# Designing a nanobody against a Runella DUF86 protein

The target is a DUF86 domain-containing protein from Runella.

Target sequence: MKSDLLYLEHIQGCLLTIIEYTEEVSLEQFMQQRMIQDACIRQFEVMGEATKRVSMELREKYPSIKWKQMAGFRDRLIHDYLNVDLDLVWNASKYTSISLLIEIEEVLRVEINNEQTN

Starting nanobody, numbered sequentially along its chain: QVQLQESGGGLVQAGGSLRLSCAASERISRFTYMGWFRQAPGREREFLAQILLKISYTYYAESVKDRTTISRDNAKNTVYLEMNNLNADDTGIYFCAADASKRFKLGDDFEYWGQGTQVTVSS

Folding the sequences together gives this model.
């Protein structure tokens, strides 16, 4: 549980960073700027690694969260080593990141309160 | 240097409403969170409301959520607190806070604080 908070904060940080990277960025700009694309994919990879380290106990407490999908998120964005699904990267960065962030914020709020009251 | 200036405090009748403003010296879009706290004499500072600015996600303390609204106006670099149905327990100094980190904030560990504005609820 204590280390779970660390990994949850890493996930939250990745999502905030992705939202920042695509702030004021149009789809056209995103498709032309490999640096932004790679930066977002890197953050989704870090998010996936942090998710893998969240305890099964915590994951079972929040079954509505798609933990397995988050853990393997990079693999969903990259079909094979030669092809990146840039439309999916864009939609994940612009929209999925927001919904995931809201879910992680709620988990953090509950879990931090539990740690402080114990 | 980031500066936050609260305004809109003063004397309010019980059952009335307050609308506080917090003007930031910088664009509020640079912050991750902004929030409102209050402190009654002899009591600990109490969280009231926060907004996650990048996505406009709001969160309220359970004790006040049914009568409280946090909102923002990016053009004015201002965040607002509206609270209805005031009672004597709402008397205190109200503080605006802001944080630019990418870390979750729930308590009073925000980076920047205003000086506070007094709200007094008359019975």
């Amino acid at each position: 549980m204590k280390s779970d908070l660390l990994y949850l904060e890493h996930i939250q940080g990745c999502l905030l960073t992705i939202i920042e990277y695509t702030e004021e960025v149009s789809l056209e700009q995103f498709m032309q700027q490999r640096m932004i694309q790679d930066a977002c994919i890197r953050q989704f990879e870090v998010m996936g690694e942090a998710t893998k380290r969240v305890s099964m106990e915590l994951r079972e407490k929040y079954p509505s969260i798609k933990w397995k999908q988050m853990a393997g998120f990079r693999d969903r964005l990259i079909h094979d080593y030669l092809n990146v699904d840039l439309d999916l990267v864009w939609n994940a960065s612009k929209y999925t990141s927001i919904s995931l962030l809201i879910e992680i914020e709620e988990v953090l709020r509950v879990e931090i309160n539990n740690e402080q009251t114990n | 240097q980031v500066q936050l200036q609260e305004s809109g405090g003063g004397l309010v009748q019980a059952g009335g409403s307050l609308r506080l403003s917090c003007a930031a010296s910088e664009r509020i879009s640079r912050f991750t969170y902004m929030g409102w706290f209050r402190q009654a004499p002899g009591r600990e500072r109490e969280f009231l409301a926060q907004i996650l600015l990048k996505i406009s996600y709001t969160y309220y303390a359970e004790s006040v959520k049914d009568r409280t609204t946090i909102s923002r106006d990016n053009a004015k670099n201002t965040v607002y607190l509206e609270m209805n149905n005031l009672n004597a327990d709402d008397t205190g100094i109200y503080f605006c806070a802001a944080d630019a980190s990418k870390r979750f904030k729930l308590g009073d560990d925000f980076e920047y604080w205003g000086q506070g504005t007094q709200v007094t609820v008359s019975s």

Every binding outcome here is judged from predicted structures, so structures and outcomes alike are computed rather than measured.

## Trial 1

Binder Thr32 in CDR1 and Lys102 in CDR3 both rest on target Leu16, and the lysine forms a salt bridge with target Glu20. Is p.Thr32Tyr/p.Lys102Arg expected to be affinity-enhancing or affinity-reducing?

Prediction: Expected to be enhancing, and this becomes the baseline. Both new residues still touch target Leu16. Tyr32 also packs against and hydrogen-bonds to target Glu20, while Arg102 keeps the salt bridge and adds hydrogen bonds with target Gln12, Gly13 and Thr17. This richer polar network probably helps, though neither mutation can be credited alone.

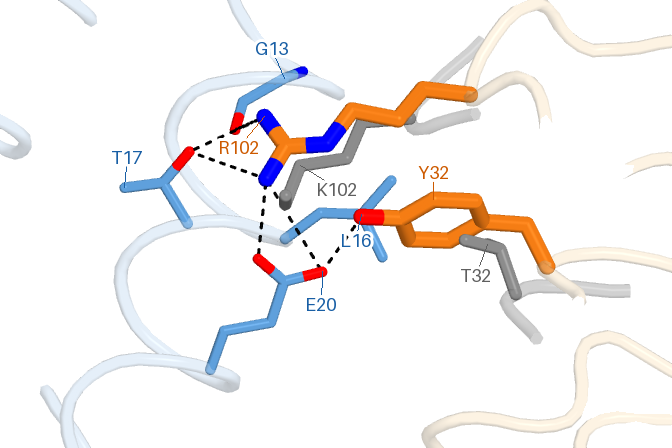
The p.Thr32Tyr/p.Lys102Arg mutations, with old side chains in gray, new ones in orange, and target Gly13, Leu16, Thr17 and Glu20 in blue. Only one of the repeated predictions is pictured each time, with dashes for its possible hydrogen bonds; a bond that most other predictions lack is treated as absent in the text.

## Trial 2

Binder Tyr32 touches target Leu16 and hydrogen-bonds to Glu20, while Tyr59 in CDR2 lies against target Arg109. Does p.Tyr32Phe/p.Tyr59Trp leave the target bound more firmly than the baseline does?

Prediction: No, far less firmly. Trp59 still meets target Arg109, but Phe32 retains only target Leu16. Losing the hydroxyl that bonded to Glu20 is a plausible cause, although the bulkier tryptophan may contribute.

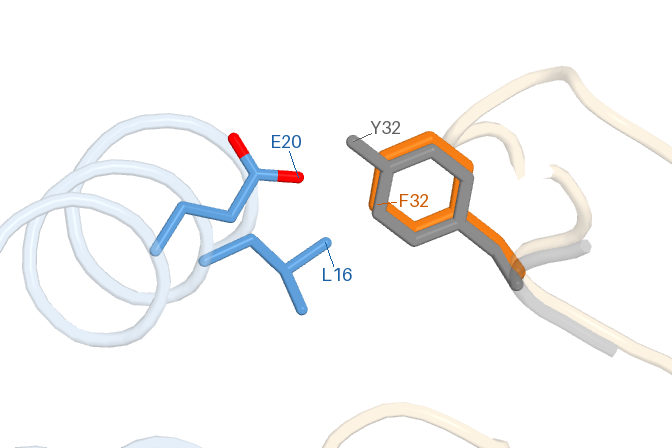
The p.Tyr32Phe mutation beside target Leu16 and Glu20.

## Trial 3

Binder Phe104 in CDR3 sits against Glu105, Leu108, Arg109 and Ile112 on a target helix. Compared with the baseline, does the p.Phe104Leu version have improved binding?

Prediction: Yes, modelled binding improves, and the mutation is kept. Leu104 holds those contacts except Glu105, and binder Gln50 gains a hydrogen bond to target Arg109. Leucine may settle more comfortably on this largely nonpolar patch, but the contacts give no clear explanation.

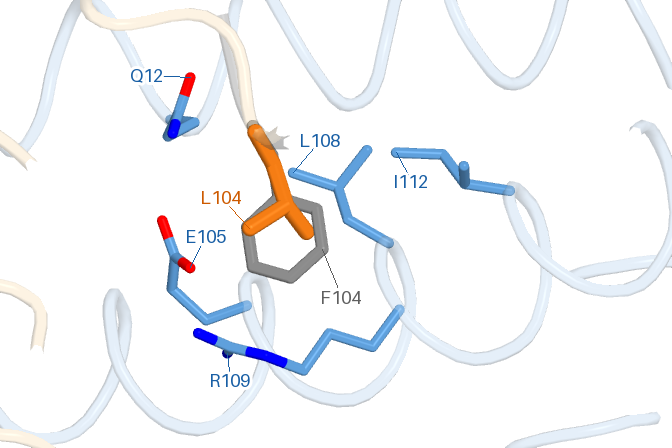
The p.Phe104Leu mutation among target Glu105, Leu108, Arg109 and Ile112.

## Trial 4

Binder Lys105 in CDR3 makes no lasting contact with the target. Is p.Lys105Arg expected to enhance or reduce affinity?

Prediction: Expected to do neither, so the baseline stays. Arginine finds no regular partner either, and exchanging one positive side chain for another probably changes little here.

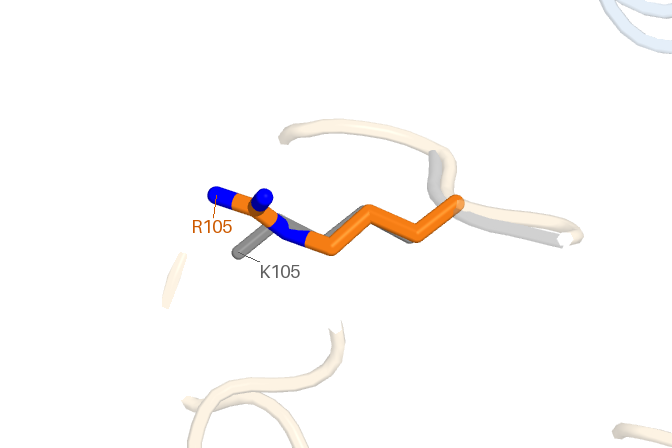
The p.Lys105Arg mutation, with no target residue near enough to draw.

## Trial 5

Binder Arg102 reaches along a target helix, engaging Gln12, Gly13, Leu16, Thr17 and Glu20. Is the target held more firmly with p.Arg102Ser than with the baseline?

Prediction: No, less firmly. Ser102 preserves only the hydrogen bond from its backbone to target Gln12. Short and uncharged, serine appears unable to replace arginine's packing, side-chain hydrogen bonds and salt bridge.

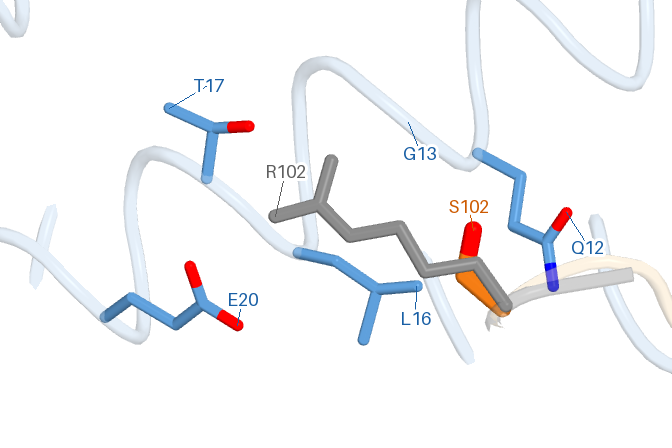
The p.Arg102Ser mutation facing target Gln12, Gly13, Leu16, Thr17 and Glu20.

## Trial 6

The same binder Arg102 combines packing against target Leu16 with hydrogen bonds and a salt bridge to Glu20. Does p.Arg102Leu improve binding over the baseline?

Prediction: No, computed binding declines sharply. Leu102 still lies on target Leu16 but makes none of the polar interactions. Together with the serine result, this suggests that the site needs arginine's charged, hydrogen-bonding tip, and that nonpolar contact is no substitute.

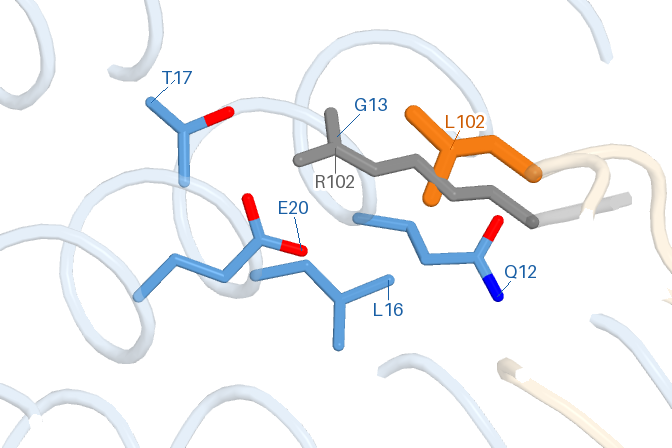
The p.Arg102Leu mutation alongside target Gln12, Gly13, Leu16, Thr17 and Glu20.

## Trial 7

Binder Tyr32 contacts target Leu16 and Glu20, and Gln50 in CDR2 hydrogen-bonds to target Arg109. Is p.Tyr32Thr/p.Gln50Glu expected to be affinity-enhancing or affinity-reducing?

Prediction: Expected to be strongly reducing. Thr32 only grazes target Leu16, and binder Arg102 loses its bonds to target Gln12 and Gly13. Glu50 forms a salt bridge with target Arg109 but sits near the like-charged Glu105. Repulsion there, the weakened network around binder position 32, or both may outweigh the new bridge.

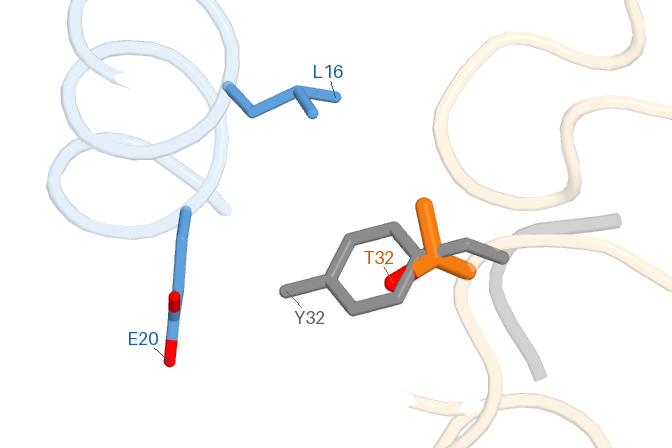
The p.Tyr32Thr mutation next to target Leu16 and Glu20.

## Trial 8

Binder Leu104 nestles against target Leu108, Arg109 and Ile112. Does p.Leu104Tyr leave the target bound more firmly than the baseline does?

Prediction: No, about as firmly, so leucine stays. Tyr104 touches the same residues. Binder Gln50 loses its bond to target Arg109, while binder Leu106 picks up target Asn113. The patch seems to accept an aromatic ring, so smaller size alone is unlikely to explain leucine's earlier advantage over phenylalanine.

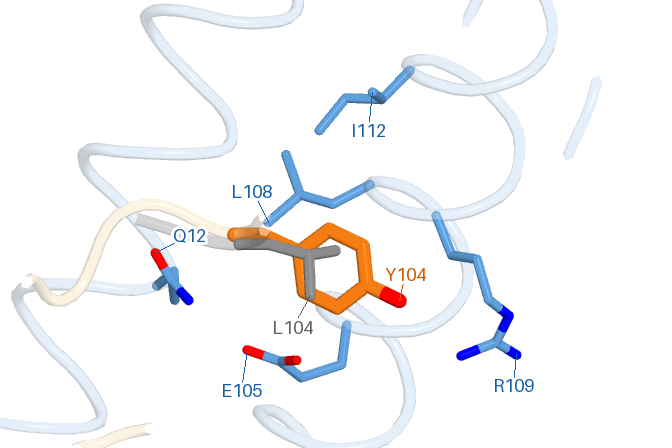
The p.Leu104Tyr mutation near target Leu108, Arg109 and Ile112.

## Trial 9

In CDR2, binder Ile55 touches target Ile19, Ile98, Leu101 and Ile102, and binder Tyr59 leans on target Arg109. Compared with the baseline, does the p.Ile55Gln/p.Tyr59Phe version bind better?

Prediction: No, predicted binding declines greatly. The nanobody cannot be placed reliably on the target, so its new contacts are unknown. Putting a polar amide into a hydrophobic cluster is a likely cause, though the loss of the tyrosine hydroxyl is not tested separately.

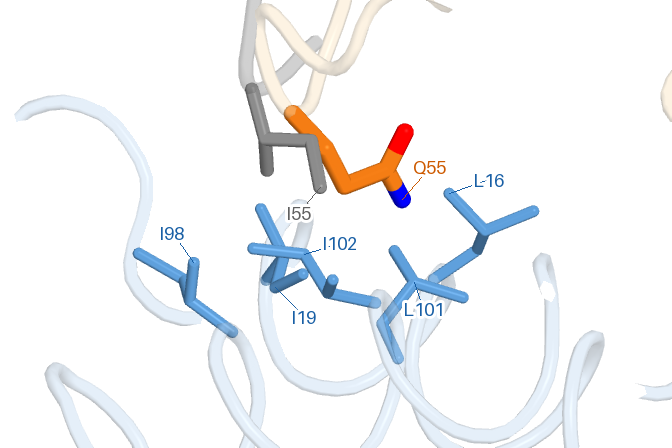
The p.Ile55Gln mutation, with the variant laid onto the earlier design's pose, near target Ile19, Ile98, Leu101 and Ile102.

## Trial 10

Binder Leu52 in CDR2 packs against target Leu101 and Glu105, while Leu106 in CDR3 just brushes target Arg109 and Asn113. Is p.Leu52Val/p.Leu106His expected to raise or lower affinity?

Prediction: Expected to lower it greatly. His106 touches and hydrogen-bonds to target Gln116, but Val52 no longer reaches target Leu101. Binder Tyr32 also switches its hydrogen bond from target Glu20 to Glu105. The shorter valine may leave a gap that unsettles its neighbours, although the histidine could share the blame.

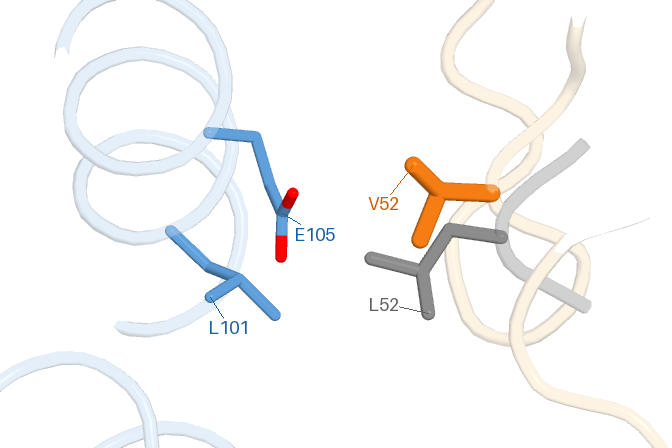
The p.Leu52Val mutation beside target Leu101 and Glu105.

## Trial 11

Binder Tyr59 rests on target Arg109, and binder Leu104 on target Leu108, Arg109 and Ile112. Is the target held more firmly with p.Tyr59Gln/p.Leu104Met than with the baseline?

Prediction: Yes, more firmly, and both mutations join the baseline. Each new residue keeps the old contacts and adds target Glu105, with Gln59 hydrogen-bonding to its backbone. Binder Arg103, Lys105 and Leu106 gain contacts with target Glu9, Gln116 and Ile112, respectively, although some CDR2 contacts disappear. The flexible side chains may let CDR3 fit more closely, but their separate contributions are unknown.

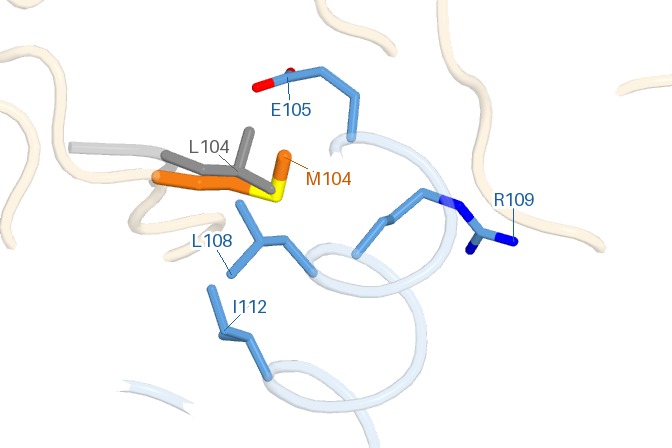
The p.Leu104Met mutation among target Glu105, Leu108, Arg109 and Ile112.

## Trial 12

Binder Leu52 contacts target Leu101 and Glu105. Its CDR2 neighbour Lys54 lies across target Leu16 and Glu20 and forms a salt bridge with Glu23. Does p.Leu52Trp/p.Lys54Ile improve binding over the baseline?

Prediction: No, modelled binding falls steeply, and no dependable binding arrangement emerges. Tryptophan may be too large for leucine's space, and isoleucine cannot form the salt bridge. Either could account for the decline.

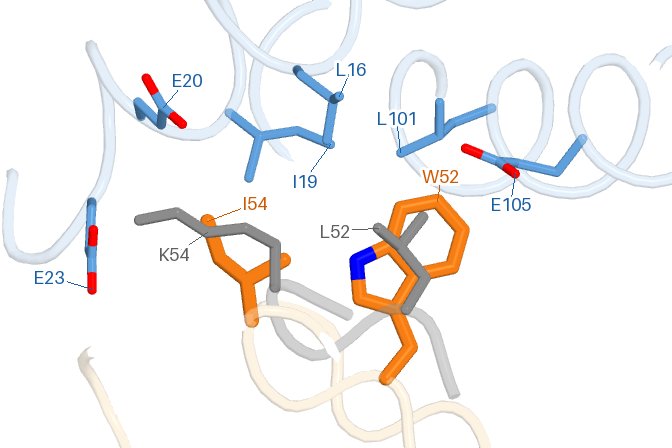
The p.Leu52Trp/p.Lys54Ile mutations with target Leu16, Glu20, Glu23, Leu101 and Glu105.

## Trial 13

Binder Tyr32 touches target Leu16 and hydrogen-bonds to Glu20, while Tyr57 in CDR2 covers target Ile102 and Glu105. Is p.Tyr32Asp/p.Tyr57Lys expected to be affinity-enhancing or affinity-reducing?

Prediction: Expected to be strongly reducing. Asp32 keeps only target Leu16. Lys57 forms salt bridges with target Glu105 and Glu106, but leaves Ile102 and approaches the positive Arg109. Binder Tyr33 loses target Glu105, and binder Lys54 loses target Glu23. The new bridges probably cannot repay these losses, and aspartate may be ill suited to an already acidic surface.

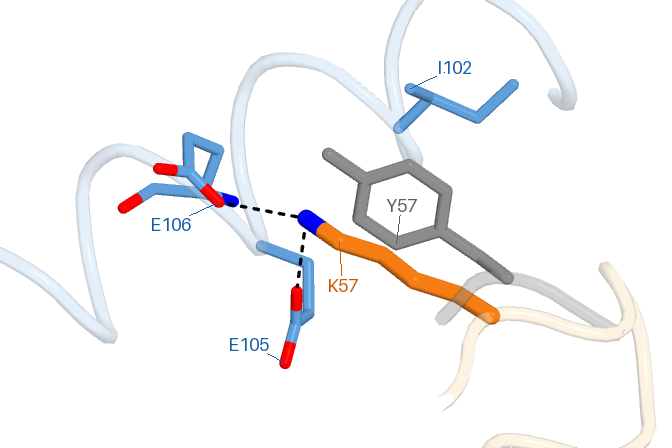
The p.Tyr57Lys mutation facing target Ile102, Glu105 and Glu106.

## Trial 14

Binder Leu52 sits against target Leu101 and Glu105. Does p.Leu52Phe, on its own, leave the target bound more firmly than the baseline does?

Prediction: No, much less firmly. Phe52 keeps both contacts and adds target Leu16, yet binder Gln59 stops packing against target Glu105, and the backbone of binder Lys105 loses its bond to target Gln116. The ring may act as a wedge, gaining contact locally while spoiling the fit elsewhere.

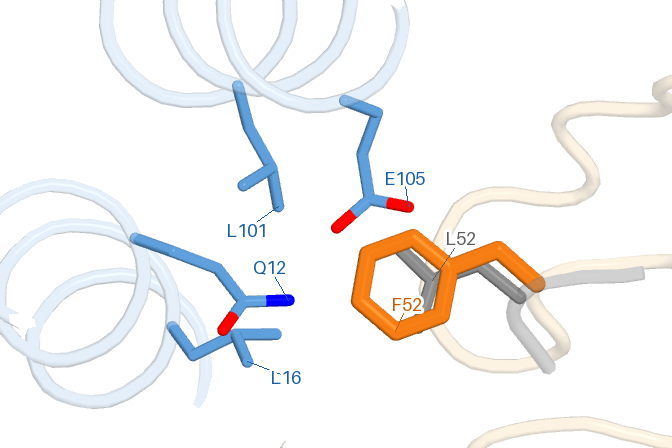
The p.Leu52Phe mutation amid target Gln12, Leu16, Leu101 and Glu105.

## Trial 15

Binder Met104 spans target Glu105, Leu108, Arg109 and Ile112, and binder Leu106 also touches the latter pair. Compared with the baseline, does the p.Met104Trp/p.Leu106Gln version have improved binding?

Prediction: No, computed binding is far weaker. Trp104 retains only target Leu108 and Ile112, and Gln106 merely skims target Ile112 and Gln116. Poorer packing along this helix is the likely reason, whether from the bulky indole, the polar glutamine or both.

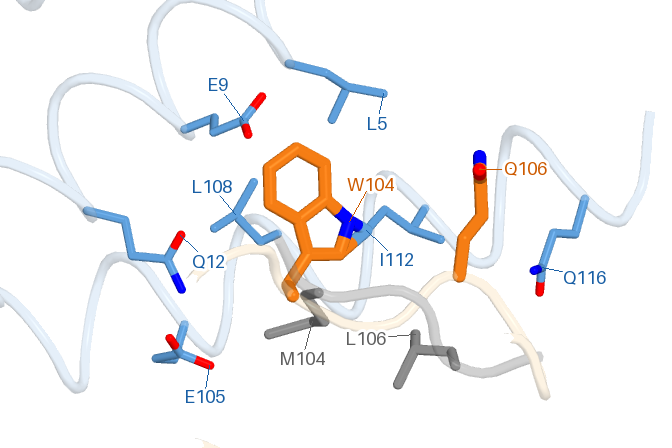
The p.Met104Trp/p.Leu106Gln mutations near target Glu105, Leu108, Ile112 and Gln116.

## Trial 16

Binder Ile55 meets target Ile98 and Leu101, and binder Tyr57 meets target Ile102 and Glu105. Is p.Ile55Leu/p.Tyr57Leu expected to enhance or reduce affinity?

Prediction: Expected to reduce it. Both leucines preserve those contacts, and Leu55 adds target Ile19. However, binder Leu52 slips off target Leu101, and binder Lys54 off target Leu16. Side-chain shape seems to matter here as well as hydrophobicity.

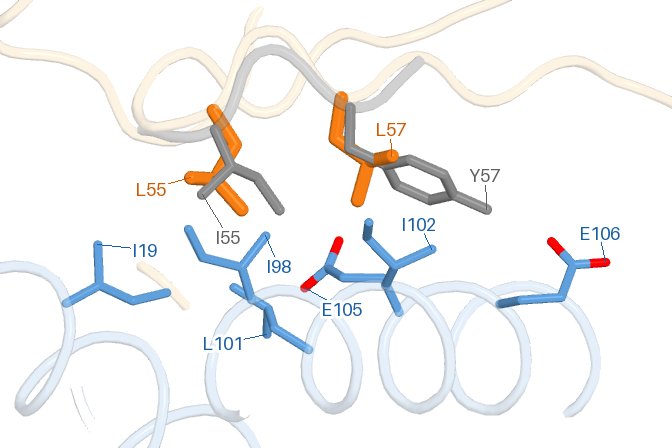
The p.Ile55Leu/p.Tyr57Leu mutations beside target Ile19, Ile98, Leu101, Ile102 and Glu105.

## Trial 17

Binder Leu52 touches target Leu101 and Glu105, while binder Lys54 contacts target Leu16 and Glu20 and pairs with Glu23. Is the target held more firmly with p.Leu52Phe/p.Lys54Thr than with the baseline?

Prediction: No, far less firmly. Phe52 again adds target Leu16, with the same losses at binder Gln59 and Lys105. Thr54 touches only target Leu16, giving up the salt bridge. Phenylalanine alone is already very costly, and a smaller neighbour does not appear to relieve the problem.

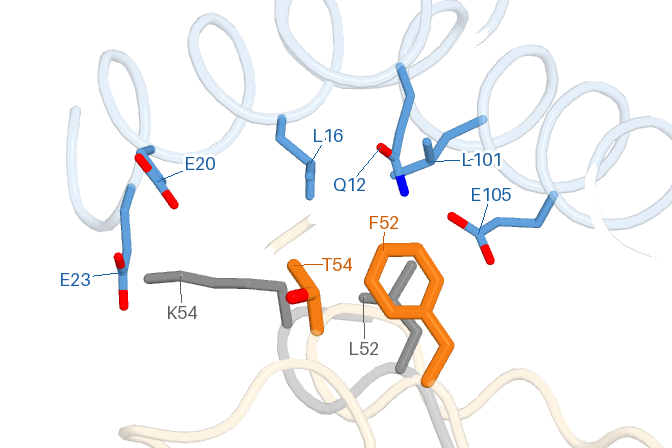
The p.Leu52Phe/p.Lys54Thr mutations with target Leu16, Glu20, Glu23, Leu101 and Glu105.

## Trial 18

Binder Leu52 offers a branched, nonpolar side chain to target Leu101 and Glu105. Does p.Leu52Tyr improve binding over the baseline?

Prediction: No, predicted binding declines sharply. The nanobody's placement is too uncertain to assign contacts. Crowding is a reasonable inference, since every variant with an aromatic ring at this position fares much worse.

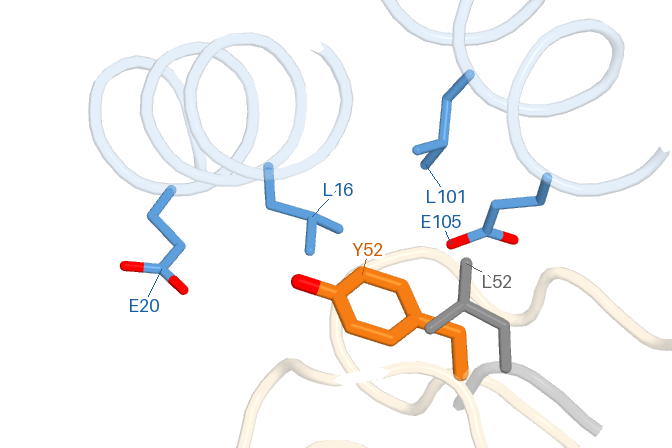
The p.Leu52Tyr mutation near target Leu16, Glu20, Leu101 and Glu105.

## Which design comes out best?

The design from trial 11 is best, and is predicted to bind far better than the starting nanobody, with a confidently modelled interface. It carries p.Thr32Tyr/p.Tyr59Gln/p.Lys102Arg/p.Phe104Met.

Final sequence: QVQLQESGGGLVQAGGSLRLSCAASERISRFYYMGWFRQAPGREREFLAQILLKISYTQYAESVKDRTTISRDNAKNTVYLEMNNLNADDTGIYFCAADASRRMKLGDDFEYWGQGTQVTVSS

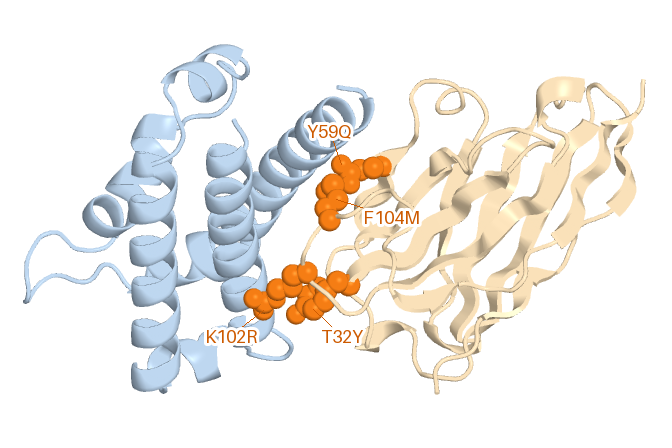
The whole final complex, with the target in pale blue, the binder in pale orange, and side chains that differ from the start as orange spheres.

## What does this target want from a binder?

Along the target stretch from Gln12 to Glu23, the predictions favor long side chains that lie on Leu16 while offering a hydrogen bond or positive charge to the glutamates. Binder Tyr32, Lys54 and Arg102 do this, and single mutations give the clearest support for the arginine. Binder Tyr33, never varied, links target Gln12 and Glu105.

At the target's hydrophobic patch of Ile98, Leu101 and Ile102, they favor the shapes of binder Leu52, Ile55 and Tyr57. From target Glu105 to Ile112, they favor binder Gln59 together with Met104, supported by the nonpolar Leu106. Binder position 104 allows some variety, whereas no variant that replaces Leu52 holds up.

The predictions argue most directly against aromatic rings at binder position 52 and against removing arginine's polar tip at 102. Paired mutations also caution against shortening Leu52, removing the Tyr32 hydroxyl or Lys54 charge, making positions 55 or 106 polar, and placing tryptophan at 104. New salt bridges look unpromising where they bring a like charge close by or displace existing packing.